Tuning a minibinder against an Oleispira CENP-V/GFA domain-containing protein

The starting design is a 66-residue minibinder that lays two helices against its target, a CENP-V/GFA domain-containing protein from Oleispira. All structures and binding outcomes here are computed, and none is measured in an experiment.

Target sequence: MTNKQALSCQCLCGQTQVAVANPPMLRFHCHCTICQDLYKQPFSDVTVMWAKDATLTQGEQVAYKRPGLLLKRGVCIQCEQPIFATMTLFPGVKLAFVPANRYDDQVRLPQVTAHIFYHRRQSDSDDGLLKVKGFMKSELAISWLIVKSAFTQLFMR

Starting binder: QSMKEIIEIVGRAMRERLREMIREARRAYEEGDYKKAKFYIEEVISLIFIAHPVMFELHKMLRAQQ

Structure prediction before any mutation:
């Protein structure tokens, strides 16, 4: 069965497209101000996967603001809306991040695990999920969630 | 791959990556771009936070071999 497992993603204007080959390992909400500015929303809803599973299949993206040494956020060159970001942990070890609302089939996405940077929230979320406040606690929590999800996926395939 | 090889590869990769990132932060500071230097140090903190659970998972794997 060809392409039945792959998830199709596109920017808001449709010109930049990404294929996600395997189900994302993790999904979380980020309330940080960078995400609020980038998405023009109270928080981002983001899926996480190995970068090799996310392929730019059409169009182009450019860096949003100053790219980091770890995290490089991309936006569609045409509509300037986010499509995917990468994080290079080590040479040859990369993660990708794709906004959940870029997927054509959002039903196939994992459930949201947590909110991070919740001290920056614009409004309360009454969803029963873990809500992590503070910069240090948020960085620690998301790092643990990512690493545990990555190891589970690596050994459960 | 043996667990010994995995530990050595992961340890070397983390050390080399941290050293590289710290060098870039220092370069930014020396150039007077203090906002960039701060930003890079925040990313060093993020990598250290990632390294911690990676070492914890490796410890679990080693314990399971006993």
């Amino acid at each position: 069965m060809t392409n039945k497992q792959a998830l199709s993603c596109q920017c808001l204007c449709g010109q930049t497209q990404v294929a996600v080959a395997n189900p994302p390992m993790l999904r979380f909400h980020c309330h940080c101000t960078i995400c609020q500015d980038l998405y023009k929303q109270p928080f981002s809803d983001v899926t996480v996967m190995w970068a090799k599973d996310a392929t730019l299949t059409q169009g182009e993206q450019v860096a949003y603001k100053r790219p980091g040494l770890l995290l490089k956020r991309g936006v569609c060159i045409q509509c300037e809306q986010p499509i995917f970001a990468t994080m290079t942990l080590f040479p040859g070890v990369k993660l990708a991040f794709v906004p959940a609302n870029r997927y054509d089939d959002q039903v196939r996405l994992p459930q949201v695990t947590a909110h991070i940077f919740y001290h920056r929230r614009q409004s309360d979320s009454d969803d029963g999920l873990l809500k992590v406040k503070g910069f240090m606690k948020s960085e620690l929590a998301i790092s643990w969630l990512i690493v545990k999800s990555a190891f589970t996926q690596l050994f459960m395939r | 791959q043996s667990m010994k090889e995995i530990i050595e590869i992961v340890g070397r990769a983390m050390r080399e990556r941290l050293r590289e990132m710290i060098r870039e932060a220092r370069r930014a500071y020396e150039e007077g771009d203090y906002k960039k230097a701060k930003f890079y140090i925040e990313e060093v903190i993020s990598l250290i936070f990632i390294a911690h659970p990676v070492m914890f998972e490796l410890h679990k794997m080693l314990r399971a071999q006993q």

The binder's first helix covers the target's Leu69, Leu70, Leu89 and Phe90. Its second helix runs from the target loop spanning Arg66 to Leu70 onto a helical surface that includes Glu139, Trp144, Val147, Phe151 and Phe155. Between the helices, the binder's Asp33 forms a salt bridge with target Arg66.

Each round mutates the best binder so far, called the reference, and is judged against it. Mutated residues always belong to the binder.

Round 1. Glu43 to Tyr and Pro53 to Gln, both in the second helix, probably bring a large loss in affinity. In the reference, Glu43 hydrogen-bonds to the backbone of target Leu69, Leu70 and Leu71, while Pro53 rests against target Trp144 and Val147. The variant has no reliable placement on the target. Either a bulky ring at the loop or a polar amide on the hydrophobic patch could be responsible.

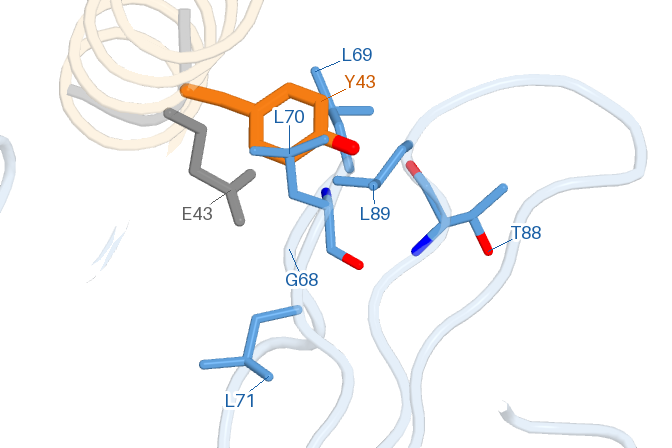
Glu43 to Tyr, overlaid on the reference pose near target Gly68 to Leu71, with the old side chain gray, the new one orange and the target blue. Each close-up shows one of several predicted models, with close polar atoms joined by dashes; the text counts only contacts that most of the models share.

Round 2. Lys36 to Val with Ser46 to Asp presumably makes the binder far inferior to the reference. Lys36 lies along target Arg66, and Ser46 hydrogen-bonds to target Glu139. No dependable pose emerges for the variant. Aspartate would face another negative charge, a plausible source of repulsion, though the valine may contribute too.

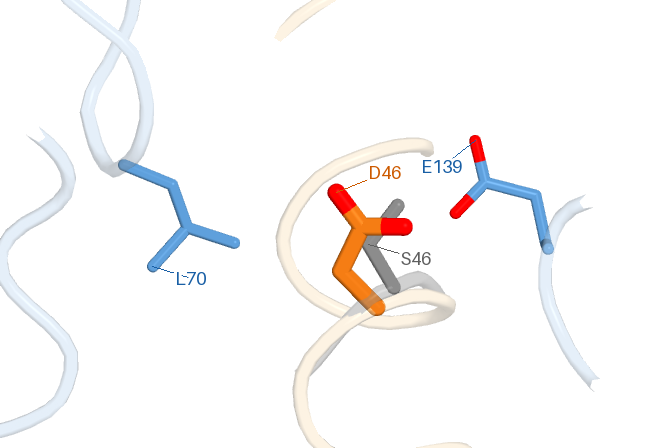
Ser46 to Asp, overlaid on the reference pose beside target Leu70 and Glu139.

Round 3. Introducing Arg17 to Leu in the first helix and Phe39 to Trp in the second decreases the predicted affinity. Arg17 hydrogen-bonds to the backbone of target Leu69, Thr88 and Leu89, whereas leucine has no side-chain donors and only grazes the area. Trp39 keeps the contact with target Arg66 but trades Gly68 for Pro67. The binder picks up packing on target Phe90 and Pro91, yet loses the Asp33 salt bridge. The missing polar bonds may outweigh the new packing.

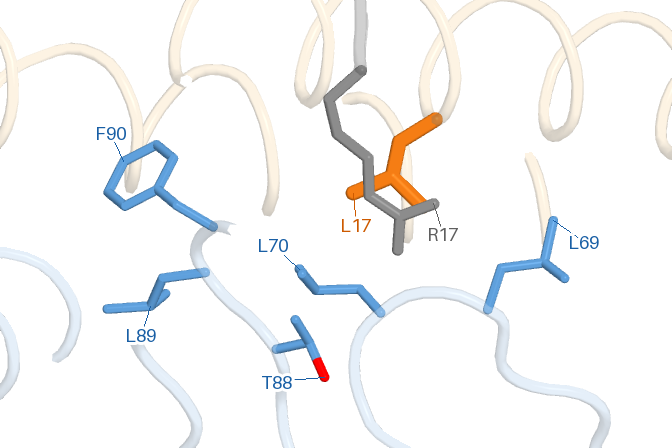
Arg17 to Leu, with target Leu69, Leu70, Thr88, Leu89 and Phe90.

Round 4. Next to the reference, the variant carrying only Glu43 to Phe is predicted to bind much worse. Its position on the target becomes uncertain, so this one mutation is enough to unsettle the model. A carboxylate can accept hydrogen bonds from several backbone NH groups, and a phenyl ring cannot. Despite its leucines, this target loop seems to need a polar partner.

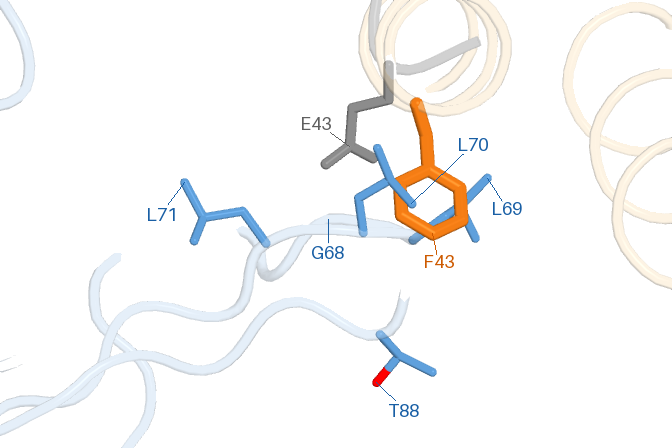
Glu43 to Phe, overlaid on the reference pose near target Gly68 to Leu71 and Thr88.

Round 5. With Glu43 to Ile and Leu47 to Ala, the binder is expected to bind far less strongly. It again lacks a credible pose. Isoleucine cannot replace the glutamate's hydrogen bonds, which could suffice as an explanation. Leu47 only brushes target Leu70, Leu89 and Phe90, and the cost of trimming it cannot be separated out.

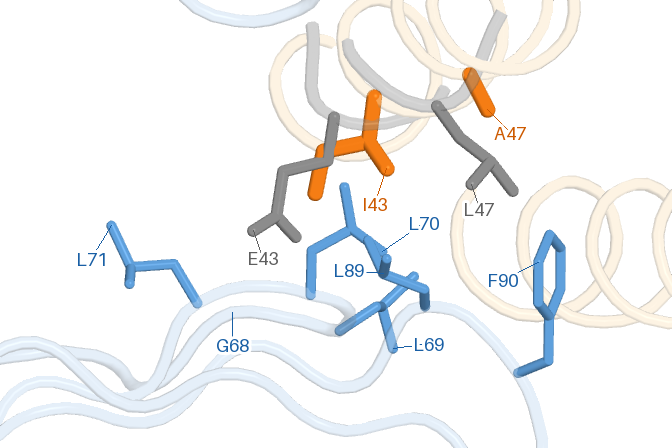
Glu43 to Ile and Leu47 to Ala, overlaid on the reference pose near target Gly68 to Leu71, Leu89 and Phe90.

Round 6. My read on Ser46 to Met with Leu47 to Asn is a probable steep drop in affinity. The model cannot place this variant with any certainty. Methionine gives up the serine's hydrogen bond to target Glu139 and needs more room, while asparagine brings a polar group toward target Leu89 and Phe90. Either could be at fault.

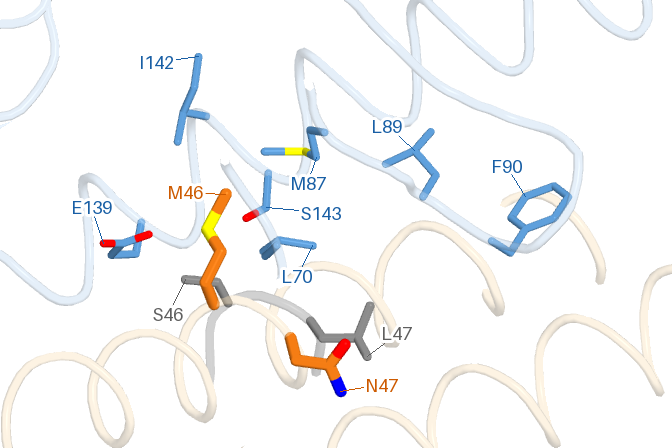
Ser46 to Met and Leu47 to Asn, with target Leu70, Leu89, Phe90, Glu139 and Ser143.

Round 7. As a binder, the variant with Lys36 to Gln and Phe49 to Arg presumably falls far below the reference. Phe49, midway along the second helix, lies against target Met136, Glu139 and Leu140. Arginine might pair with the glutamate, but it would also put charge beside two hydrophobic side chains. With no trustworthy pose and Lys36 changed as well, the cause stays open.

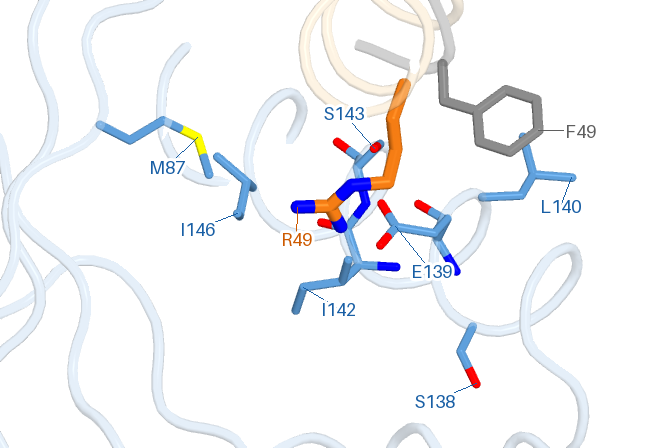
Phe49 to Arg, overlaid on the reference pose near target Glu139, Leu140 and Ser143.

Round 8. Introducing Glu43 to Ser and Phe49 to Tyr sharply lowers the computed affinity. No convincing complex forms. Serine is polar, but it is uncharged and probably too short to reach the backbone groups that glutamate holds. The tyrosine's added hydroxyl may carry a cost of its own.

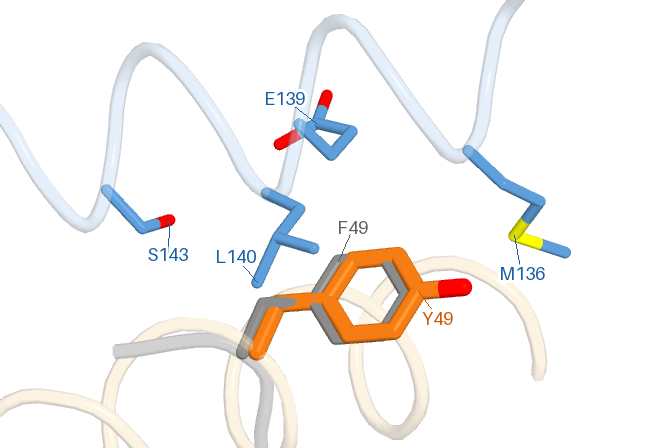
Phe49 to Tyr, with target Met136, Glu139, Leu140 and Ser143.

Round 9. Compared with the reference, the Glu42 to Asn variant binds better in the prediction. Glu42, on the second helix, leans on target Phe135, while Asn42 has no lasting contact with the target. Farther along, the binder's Leu58 and Met61 gain packing on target Phe151, and Met21 loses touch with target Leu70. Removing an acid near target Glu139 may help the helix settle, though the contacts do not establish this. The variant becomes the reference.

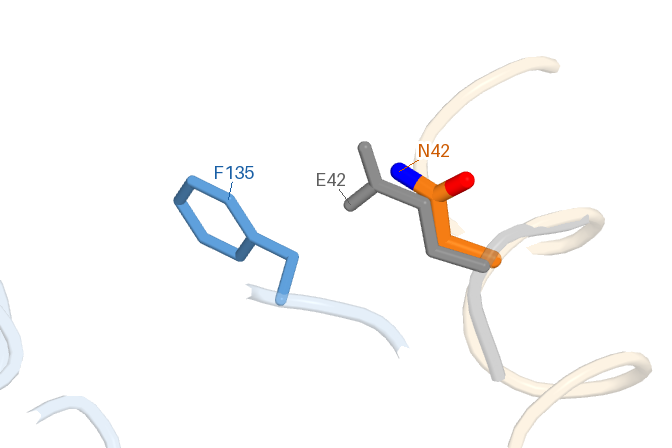
Glu42 to Asn, with target Phe135.

Round 10. If the binder takes Pro53 to Asp alone, it is predicted to bind much less strongly. The variant finds no secure pose. Proline offers a compact nonpolar ring to target Trp144 and Val147, where a carboxylate would shed water with little in return. Proline may also shape the helix locally. Both ideas fit the glutamine of round 1 too.

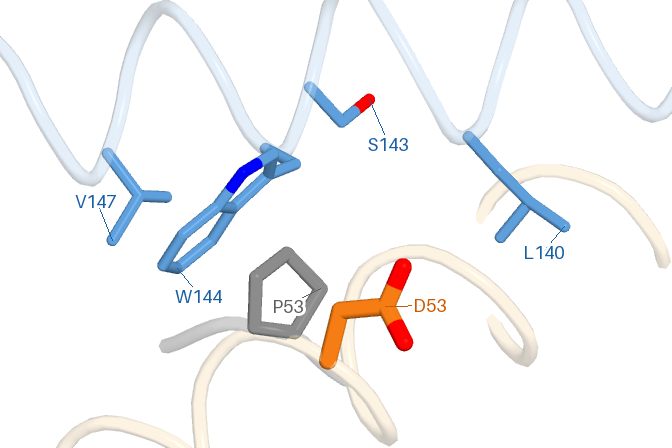
Pro53 to Asp, with target Leu140, Ser143, Trp144 and Val147.

Round 11. I read Phe39 to Leu with Asn42 to Lys as a probable gain in affinity. The smaller Leu39 still meets target Arg66 and Gly68 but lets go of Pro67, and Lys42, like the asparagine, makes no persistent contact. The binder's Tyr40 now reaches target Gly68, while Glu43 loses its packing on Leu69. Binder Glu57 gains a salt bridge to target Lys148, although binder Lys60 also sits near that positive charge. A subtle reseating may explain the gain, but neither mutation can take sole credit. Both pass into the new reference.

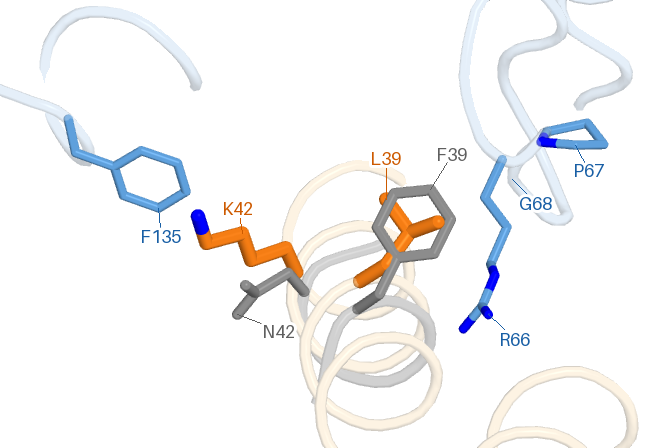
Phe39 to Leu and Asn42 to Lys, with target Arg66, Pro67, Gly68 and Phe135.

Round 12. Phe49 to Leu together with Leu58 to Glu presumably leaves the binder far weaker than the reference. Its placement is no longer reliable. Leucine keeps position 49 nonpolar, whereas glutamate puts a charge where Leu58 meets the ring of target Phe151. That makes Glu58 the likelier culprit, though the pair does not prove it.

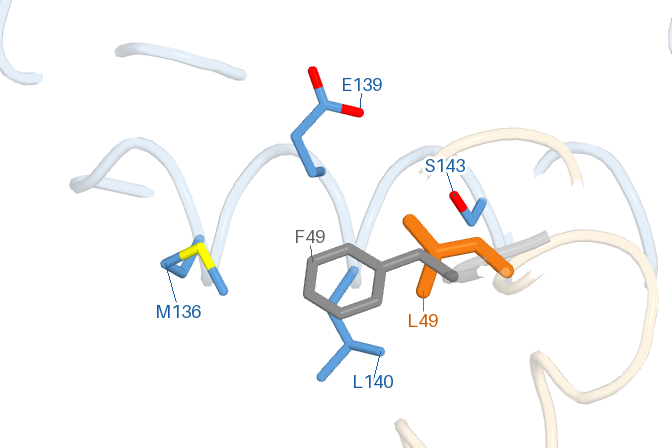
Phe49 to Leu, overlaid on the reference pose near target Met136, Glu139, Leu140 and Ser143.

Round 13. Introducing Lys36 to Arg leaves the predicted affinity about unchanged. Both long side chains lie against target Arg66, and the arginine also brings its positive charge close to it. The swap seems to preserve the packing without adding anything useful, so Lys36 stays.

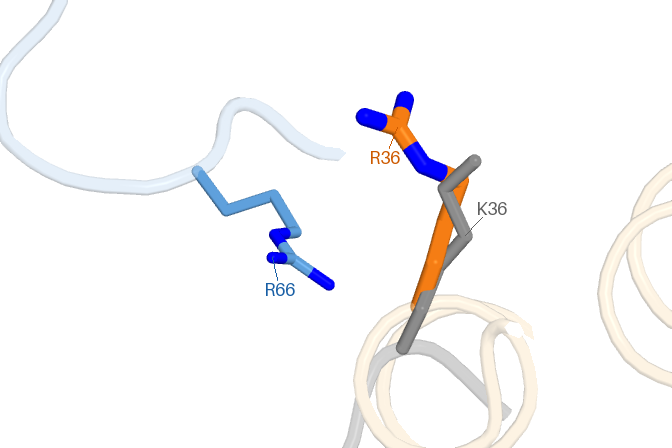
Lys36 to Arg, with target Arg66.

Round 14. Against the reference, the Arg17 to Met variant is modelled as binding far worse. It has no well-defined pose. Methionine retains a long, flexible chain but lacks the guanidinium group that bonds to the backbone of target Leu69, Thr88 and Leu89. Together with the leucine of round 3, this suggests that packing alone cannot replace those hydrogen bonds.

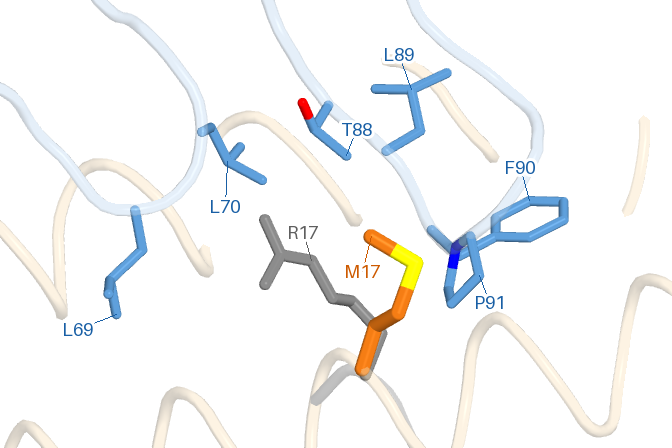
Arg17 to Met, overlaid on the reference pose near target Leu69, Leu70 and Thr88 to Pro91.

Round 15. Given Phe49 to Tyr on its own, the binder is expected to bind less strongly. Tyrosine meets the same target residues as phenylalanine, Met136, Glu139 and Leu140, so the contacts do not explain the loss. The extra hydroxyl may be awkward to accommodate there. Phe49 stays.

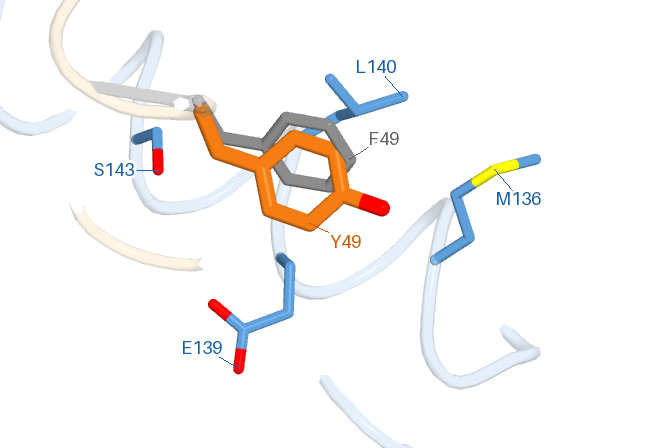
Phe49 to Tyr, with target Met136, Glu139, Leu140 and Ser143.

Round 16. Phe49 to Ala probably makes no real difference to affinity. Alanine only skims target Glu139, Leu140 and Ser143, but the binder's Ile45 now packs against target Met136, perhaps compensating. The ring thus appears dispensable, even though adding a hydroxyl to it hurts. The reference is kept.

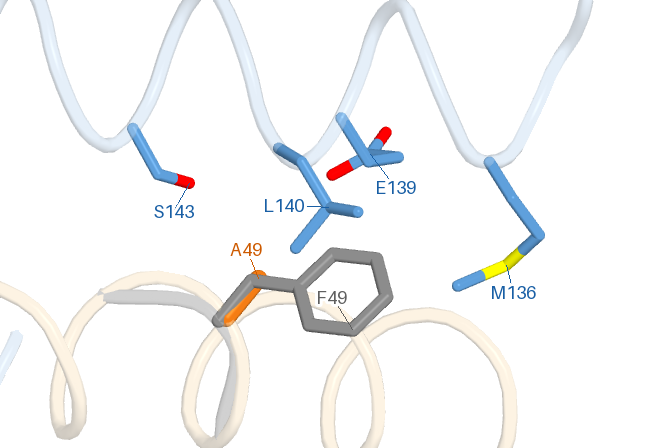
Phe49 to Ala, with target Met136, Glu139, Leu140 and Ser143.

The best design is the one from round 11, which differs from the start by Phe39 to Leu and Glu42 to Lys. It is predicted to bind far better than the starting design, with a confidently modelled interface.

Final binder: QSMKEIIEIVGRAMRERLREMIREARRAYEEGDYKKAKLYIKEVISLIFIAHPVMFELHKMLRAQQ

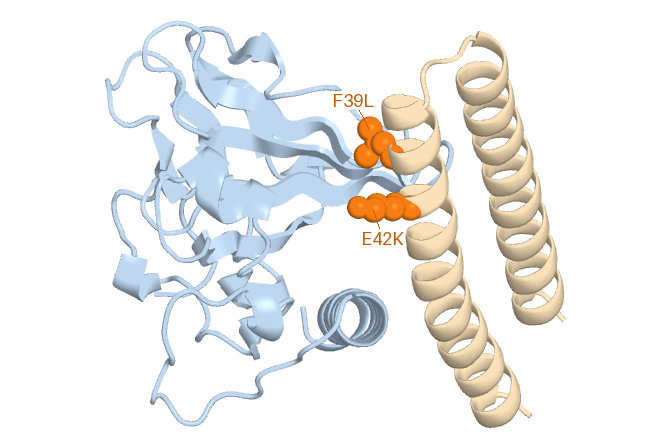
The whole final complex, with the target pale blue, the binder pale orange and the side chains that differ from the start as orange spheres.

The predictions favor a binder that grips the target's exposed backbone with two charged side chains. Arg17 bonds to target Leu69, Thr88 and Leu89, and Glu43 to target Leu69, Leu70 and Leu71. Every replacement tried at either position fares worse, including a single hydrophobic swap at each.

Along the target's helical surface, the predictions favor nonpolar partners: Pro53 against Trp144 and Val147 and, less certainly, Leu58 against Phe151. Acids at these binder positions are best avoided. The small hydroxyl of Ser46 appears to suit target Glu139, though it is only ever changed alongside another residue. Position 49 accepts phenylalanine or alanine, with tyrosine disfavored.

Toward the start of the second helix there is more freedom. Position 36 takes lysine or arginine, and position 42 does better without its original glutamate, even though the replacements make no steady contact. The favored combination there is Leu39 with Lys42.